Substitutions in a minibinder against a Nonlabens DinB superfamily protein

The starting design was a 65-residue minibinder with three helices and a C-terminal tail: DDDSPAGKRRIAAGLERYFDGEYNLSEETRERFIRAAYTDFEEFAALALEIDLRHAGDPDAEVPF

Its target was a DinB superfamily protein from Nonlabens, possibly a single domain of it: MKNPLQKQFDQLESYFEKGDLVAPSVSAQGIYWHVDHSLRILEGVPEMMRQSKPEDYKPKSSLIKFVIMNTGWMPRGKGKSPKHVLPEDHLLDKEHIARRMDHAFHQINTIKDLDDDSFMRHPLFGSLNKKETVKFLTIHTNHHLKIMRDIVNKKVS

Here is the predicted structure of the unmutated complex.
Amino acid sequence: MKNPLQKQFDQLESYFEKGDLVAPSVSAQGIYWHVDHSLRILEGVPEMMRQSKPEDYKPKSSLIKFVIMNTGWMPRGKGKSPKHVLPEDHLLDKEHIARRMDHAFHQINTIKDLDDDSFMRHPLFGSLNKKETVKFLTIHTNHHLKIMRDIVNKKVS
Amino acid sequence: DDDSPAGKRRIAAGLERYFDGEYNLSEETRERFIRAAYTDFEEFAALALEIDLRHAGDPDAEVPF
């Protein structure tokens, strides 16, 4: 049975195949940006979890964590993403994104084998254990999938 | 589900620990949160982010969204 991240990965690939559509009223960034940004998160988080050490676990309780984890909605166009997860304009082409897609696919498939005590770190959410991390990744990926759906819908209406 | 009437009631009930805790939100802000929880999850999330960034004392903190 395909896990939720695998289904979302198929959706990312489907949007990638539509080309770098842009609808500024929906997002300042086009399809390739949203796909690449999502892939950077999906490829990096499993490695962060693999390198996590139990003594570094620092959970947080925060209002935004409560809201996102209970609703599945992230705010659009608010806050600043860390530079290492921001796409670089000169790398937003089919070849670079396709390679990142292959790497991210491999990485998310390793999550099932990670120690149950492994975790990711989030600047606002603190340490997220394995179950919470999968939920966050699903919510984050879906956030960008919804933006890309709206970009496509704007272009066809 | 979270978007159902029951899910929305659960979410609104869970907000009380934030209303009376370290956030010390005004009554107007509490009412705005409760209304957004029932009608507009995007505004709900945006308000939550704004408050957390101000509470942390770093409104420019990076958020991987």

All structures and binding outcomes here were computed, and none was checked by experiment.

Binder helix 3 lay along the target stretch from L63 to K78, with binder D52 hydrogen-bonded to the backbone of target L63 and I64. Helix 1 covered target F66 and N70, and binder Y18, Y23 and F33 gathered around target L63. The tail ran along the backbone of target K80 and S81, ending with binder F65 against target I68, M74 and P75.

Round 1 tested I11->P/D60->L/V63->L. Binder I11 had rested on target F66 and N70, D60 had formed a salt bridge with target K80, and V63 had touched target L124 while its backbone paired with target K80 and S81. According to the prediction, the variant bound worse than the start, which remained the working design. It could not be placed reliably on the target. A proline in helix 1 and the missing salt bridge were both plausible causes, but neither was isolated.

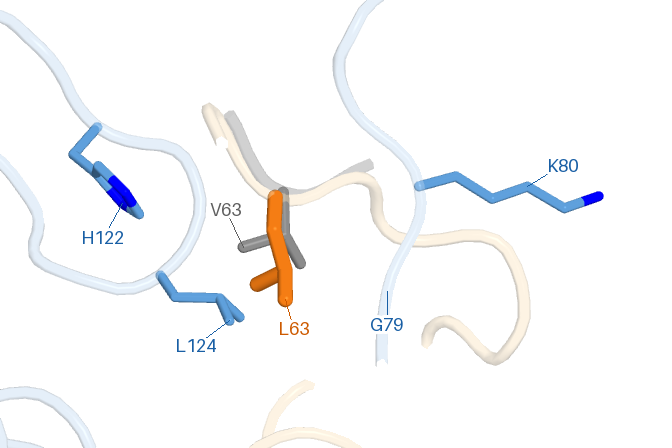
Binder V63->L near target G79, K80, H122 and L124, with the old side chain gray, the new one orange and target residues blue. These views use one predicted model apiece and draw its polar contacts as dashes; only those that persist from model to model count as bonds in the text.

Round 2 combined D2->T/Y23->V/E62->Y. Binder D2 had touched target N70, Y23 had hydrogen-bonded to the backbone of target L63, and E62 had lain against target S81 and P82. The computed call on binding was unfavorable, and the pose was uncertain. Valine cannot supply tyrosine's side-chain hydrogen bond, though any of the three substitutions could have contributed.

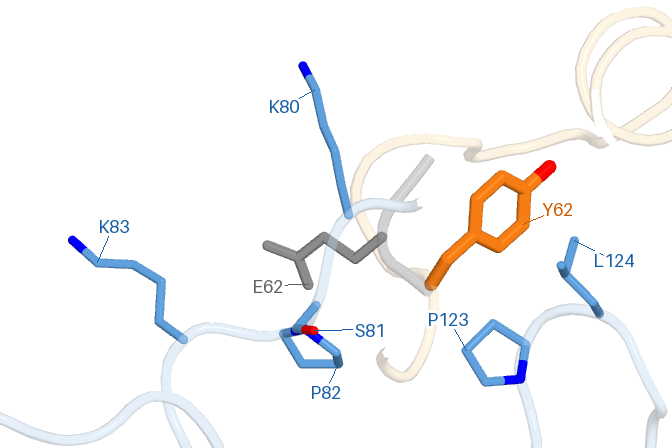
Binder E62->Y beside target K80, S81, P82 and P123.

Round 3 made E42->D in helix 3, where the glutamate had leaned on target W73. Benchmarked against the working design, the variant ranked lower for predicted binding, with no dependable placement. Aspartate keeps the charge but is one methylene shorter, which suggested that reach mattered here.

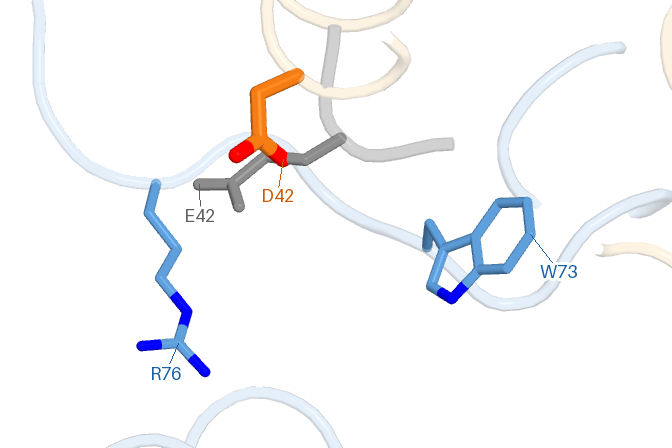
Binder E42->D with target W73 and R76.

Round 4 put A61->K in the tail, where alanine had only grazed target K80. With it installed, the design was predicted to be a roughly equivalent binder, and alanine stayed. The lysine lay on target P123 and L124 and hydrogen-bonded to the backbone of that proline. It also approached the like charge of target K60, while binder A45 lost target P75, so gains and costs may have cancelled.

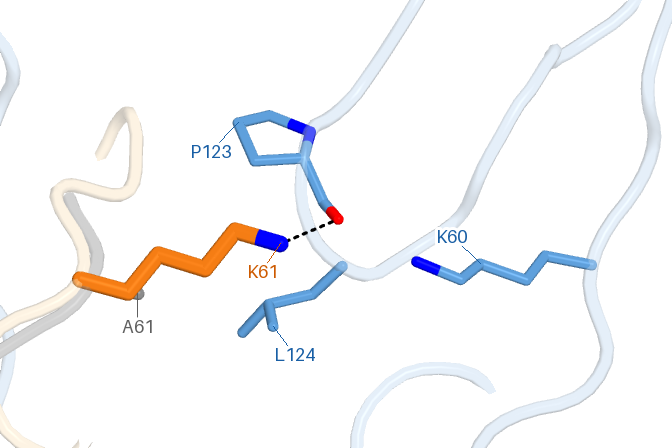
Binder A61->K with target K60, P123 and L124.

Round 5 tried D2->P, replacing the loop aspartate that touched target N70. The predicted effect was stronger binding, and this became the working design. Proline only brushed target N70 and T71, and binder A45 lost target P75, but binder R10 gained a hydrogen bond to target N70. The benefit may have been indirect, with a stiffer, less acidic N-terminus leaving the arginine free to reach the target.

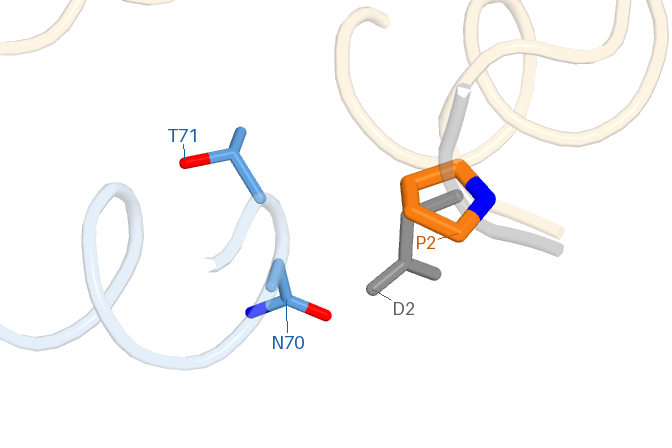
Binder D2->P next to target N70 and T71.

Round 6 tested R10->P/Y18->R/D60->N. Binder R10 had bonded to target N70, and D60 to target K80. Binder Y18 had hydrogen-bonded to target S61 and covered target S62, L63 and F66. According to the prediction, the variant bound far worse than the working design. No trustworthy pose emerged. Proline could have distorted helix 1, arginine brought charge to a largely nonpolar patch, and asparagine gave up the salt bridge, but their shares could not be separated.

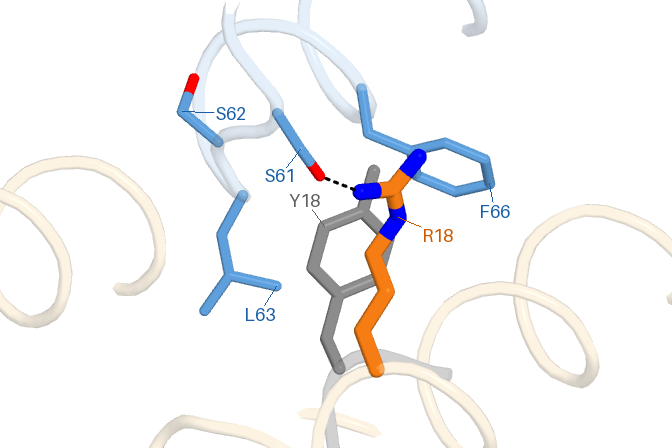
Binder Y18->R with target S61, S62, L63 and F66.

Round 7 introduced G14->Y/L49->Y/F65->N. Binder G14 had skimmed target F66, and L49 had sat among target I64, P75 and K78. Binder F65 had pressed its ring on target I68, M74 and P75, with its backbone bonded to target H37, S81 and H140. Evaluated for binding, the set drew a strongly unfavorable prediction, and its contacts were unresolved. Asparagine probably covered the hydrophobic patch poorly, and either tyrosine might have crowded the interface.

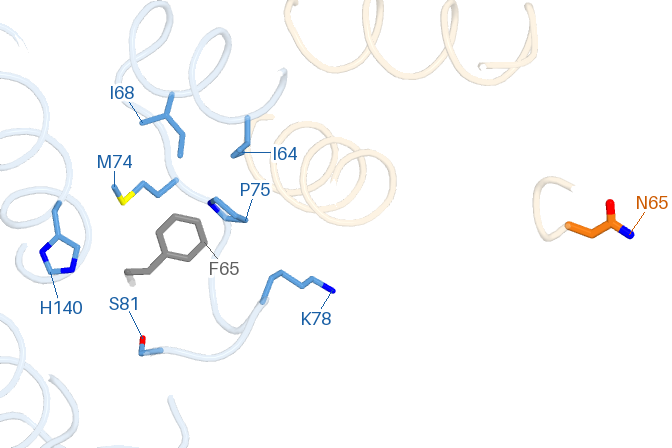
Binder F65->N, with the variant laid onto the earlier design's pose, near target I68, M74, P75 and H140.

Round 8 made R10->E alone, at the arginine that hydrogen-bonded to target N70. Against the working design, it ranked far lower for predicted binding and gave no reliable pose. Glutamate is shorter, oppositely charged and unable to donate that bond. The start had lacked the bond too, so the charge reversal may have carried a cost of its own.

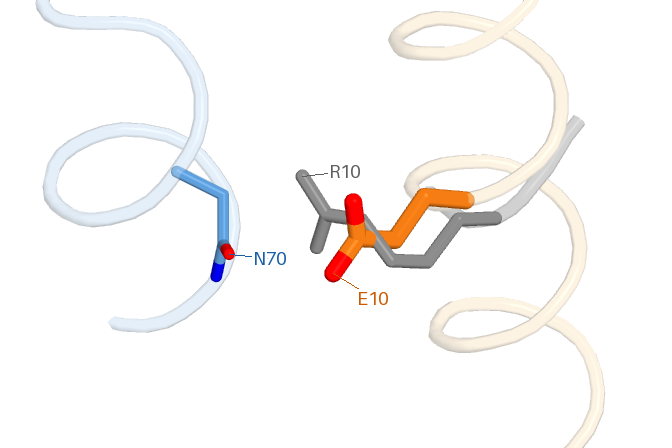
Binder R10->E beside target N70.

Round 9 tried I51->M in helix 3, where isoleucine had rested on target L63. With methionine installed, the design was expected to be a much inferior binder. Its placement was too uncertain for contacts to explain the loss. A compact, branched side chain may have enclosed the target leucine better than a long, flexible one.

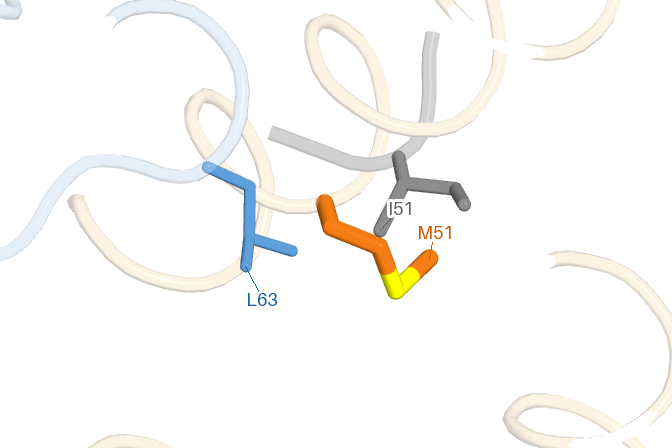
Binder I51->M next to target L63.

Round 10 tested Y18->L, replacing the tyrosine that bonded to target S61 and lay over target S62, L63 and F66. The modelled effect was weaker binding. Leucine kept target L63 and F66 but reached neither serine. Elsewhere, binder R10 lost target N70 and F65 lost target P75, while binder D52 gained a hydrogen bond to target S62 and E62 met target S81. Tyrosine seemed to suit this mixed surface by offering both a broad ring and a hydroxyl.

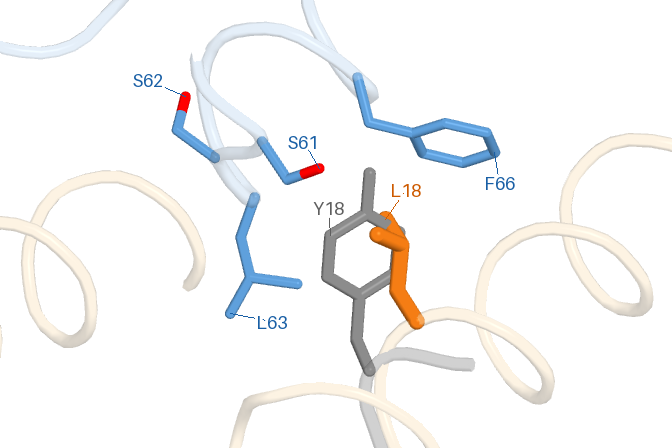
Binder Y18->L with target S61, S62, L63 and F66.

Round 11 made L49->I, at the leucine nestled among target I64, P75 and K78. According to the prediction, this variant bound far worse than the working design, and its pose remained unsettled. The two residues are isomers, so shape was the likely issue: isoleucine branches closer to the backbone, fills space differently and favors a helix less.

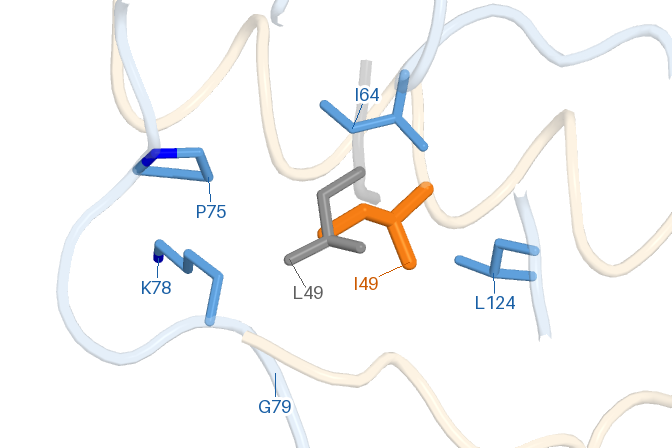
Binder L49->I among target I64, P75, K78, G79 and L124.

Round 12 combined G14->W/Y18->T/E22->T. Binder G14 had scarcely met target F66, Y18 had spanned target S61, S62, L63 and F66, and E22 had made no lasting contact. The computed call on binding was unfavorable. Tryptophan settled on target F66, but neither threonine held the target. Binder I11 lost target N70, F65 lost target P75, A45 traded target M74 for P75, and D52 gained target S62. The new ring apparently did not make up for the other changes, including removal of the tyrosine.

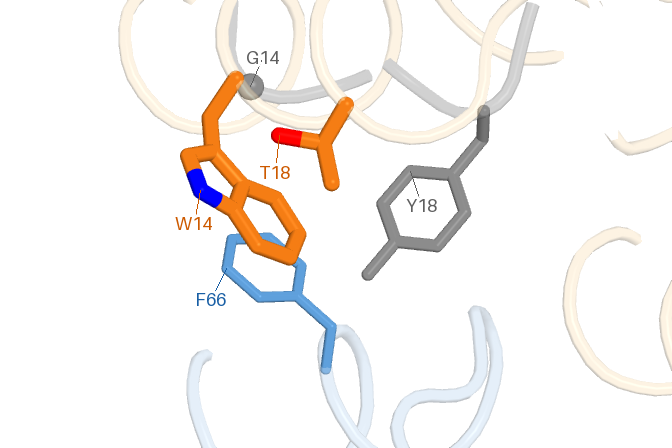
Binder Y18->T/G14->W near target F66, with the old binder laid onto the new pose.

Round 13 tried A61->D, at the alanine that grazed target K80. Benchmarked against the working design, it ranked lower for predicted binding. Aspartate found no steady partner. Binder A45 regained target P75, but D60 lost its salt bridge to target K80 and R10 its bond to target N70. Another negative charge between binder D60 and E62 may have unsettled the tail.

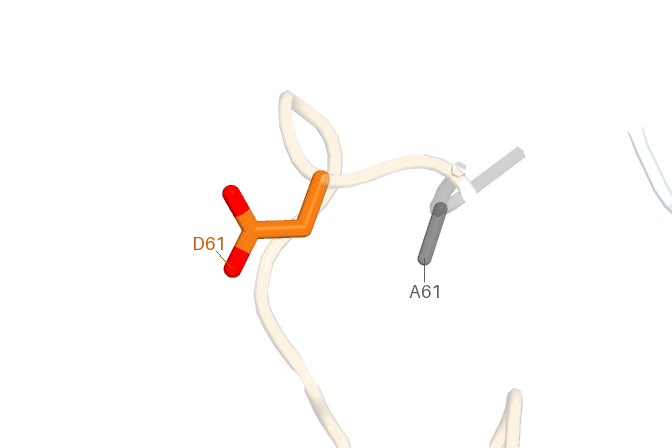
Binder A61->D, with no target residue close enough to draw.

Round 14 made F44->L in helix 3, where the ring had lain on target V67 and T71. With leucine installed, the design was predicted to be a far superior binder, and it became the working design. Leucine touched only target V67, while binder A45 regained target P75 and I11 lost target F66. These contacts did not account for so large a gain. Perhaps the smaller side chain let helix 3 seat more comfortably.

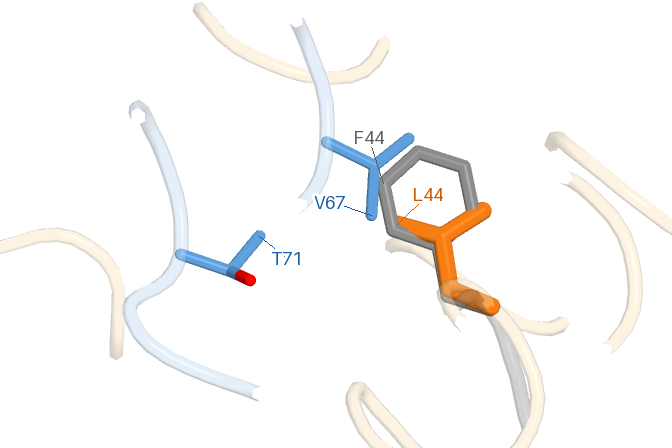
Binder F44->L with target V67 and T71.

Round 15 tested E42->Q. In the working design, the glutamate touched target W73 and now formed a salt bridge with target R76. Predicted binding became neither clearly stronger nor weaker, so glutamate stayed. Glutamine lay against target W73, P75 and R76 without the salt bridge. Together with the aspartate result, obtained on an earlier design, this suggested that length mattered more than charge.

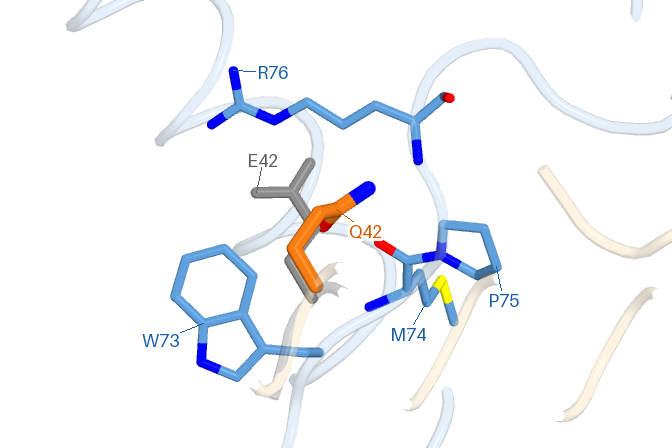
Binder E42->Q with target W73, M74, P75 and R76.

Round 16 introduced H55->K/A61->L/P64->V. Binder H55 had made no steady contact, A61 had brushed target K80, and P64 had rested on target H122. According to the prediction, the variant bound better, and all three substitutions entered the working design. Lysine only skimmed target S61, leucine covered target P123 and L124, and valine reached target I41, P82 and H140. Binder V63 also picked up target P123. Broader nonpolar contact along the tail was the likely reason, though no single substitution could be credited.

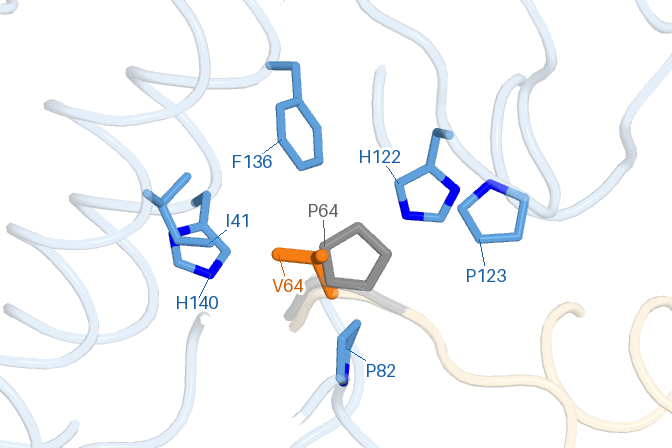
Binder P64->V among target I41, P82, H122, F136 and H140.

Round 17 tried A56->M in helix 3, where alanine had just reached target L124. The computed call on binding was neutral, and the substitution was not kept. Methionine lay on target L124, and binder I11, V63 and V64 gained target T71, G79 and H122, respectively. However, binder V63 lost target H122 and P123, and D52 lost a hydrogen bond to target S62. The added bulk seemed mainly to redistribute contacts.

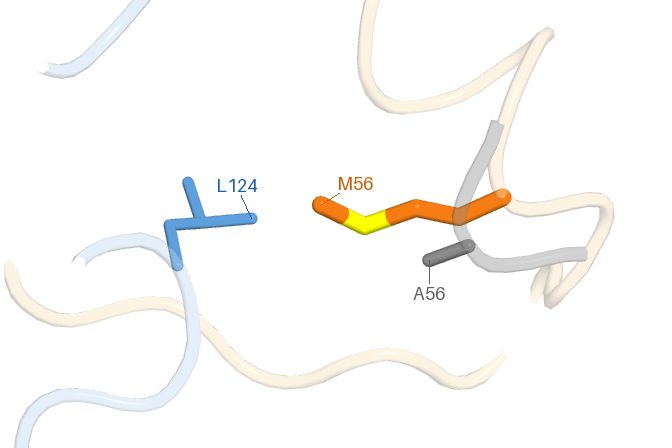
Binder A56->M beside target L124.

The best design overall came from round 16 and carried D2->P/F44->L/H55->K/A61->L/P64->V. It ranked far above the start for predicted binding, and its interface was modelled with confidence.

Its sequence was: DPDSPAGKRRIAAGLERYFDGEYNLSEETRERFIRAAYTDFEELAALALEIDLRKAGDPDLEVVF

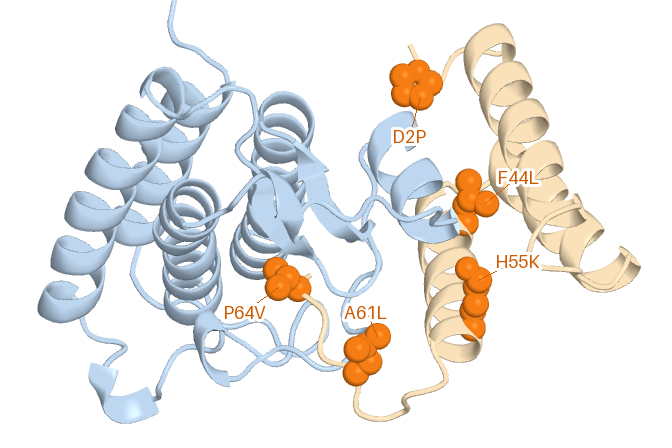
The whole final complex, with the target pale blue, the binder pale orange and side chains that differ from the start as orange spheres.

The predictions favored a closely fitted nonpolar face over target L63, I64 and V67, supplied by binder L44, A48, L49 and I51, with binder Y23 and D52 hydrogen-bonding to the adjacent target backbone. Shape appeared to matter most: leucine was preferred to phenylalanine at binder position 44, leucine to isoleucine at 49, and isoleucine to methionine at 51. Around that face, they favored tyrosine at 18, proline at 2, arginine at 10, and a side chain as long as glutamate or glutamine at 42.

In the tail, the favored design kept backbone hydrogen bonds to target K80 and S81. It placed nonpolar side chains at binder positions 61, 63 and 64 toward target P123, L124, P82 and I41, and kept binder F65 on target I68, M74 and P75. The predictions argued against acidic residues at binder positions 10 and 61, a shorter side chain at 42 and loss of the tyrosine at 18. Prolines in helix 1 also looked risky, although they were tested only alongside other substitutions.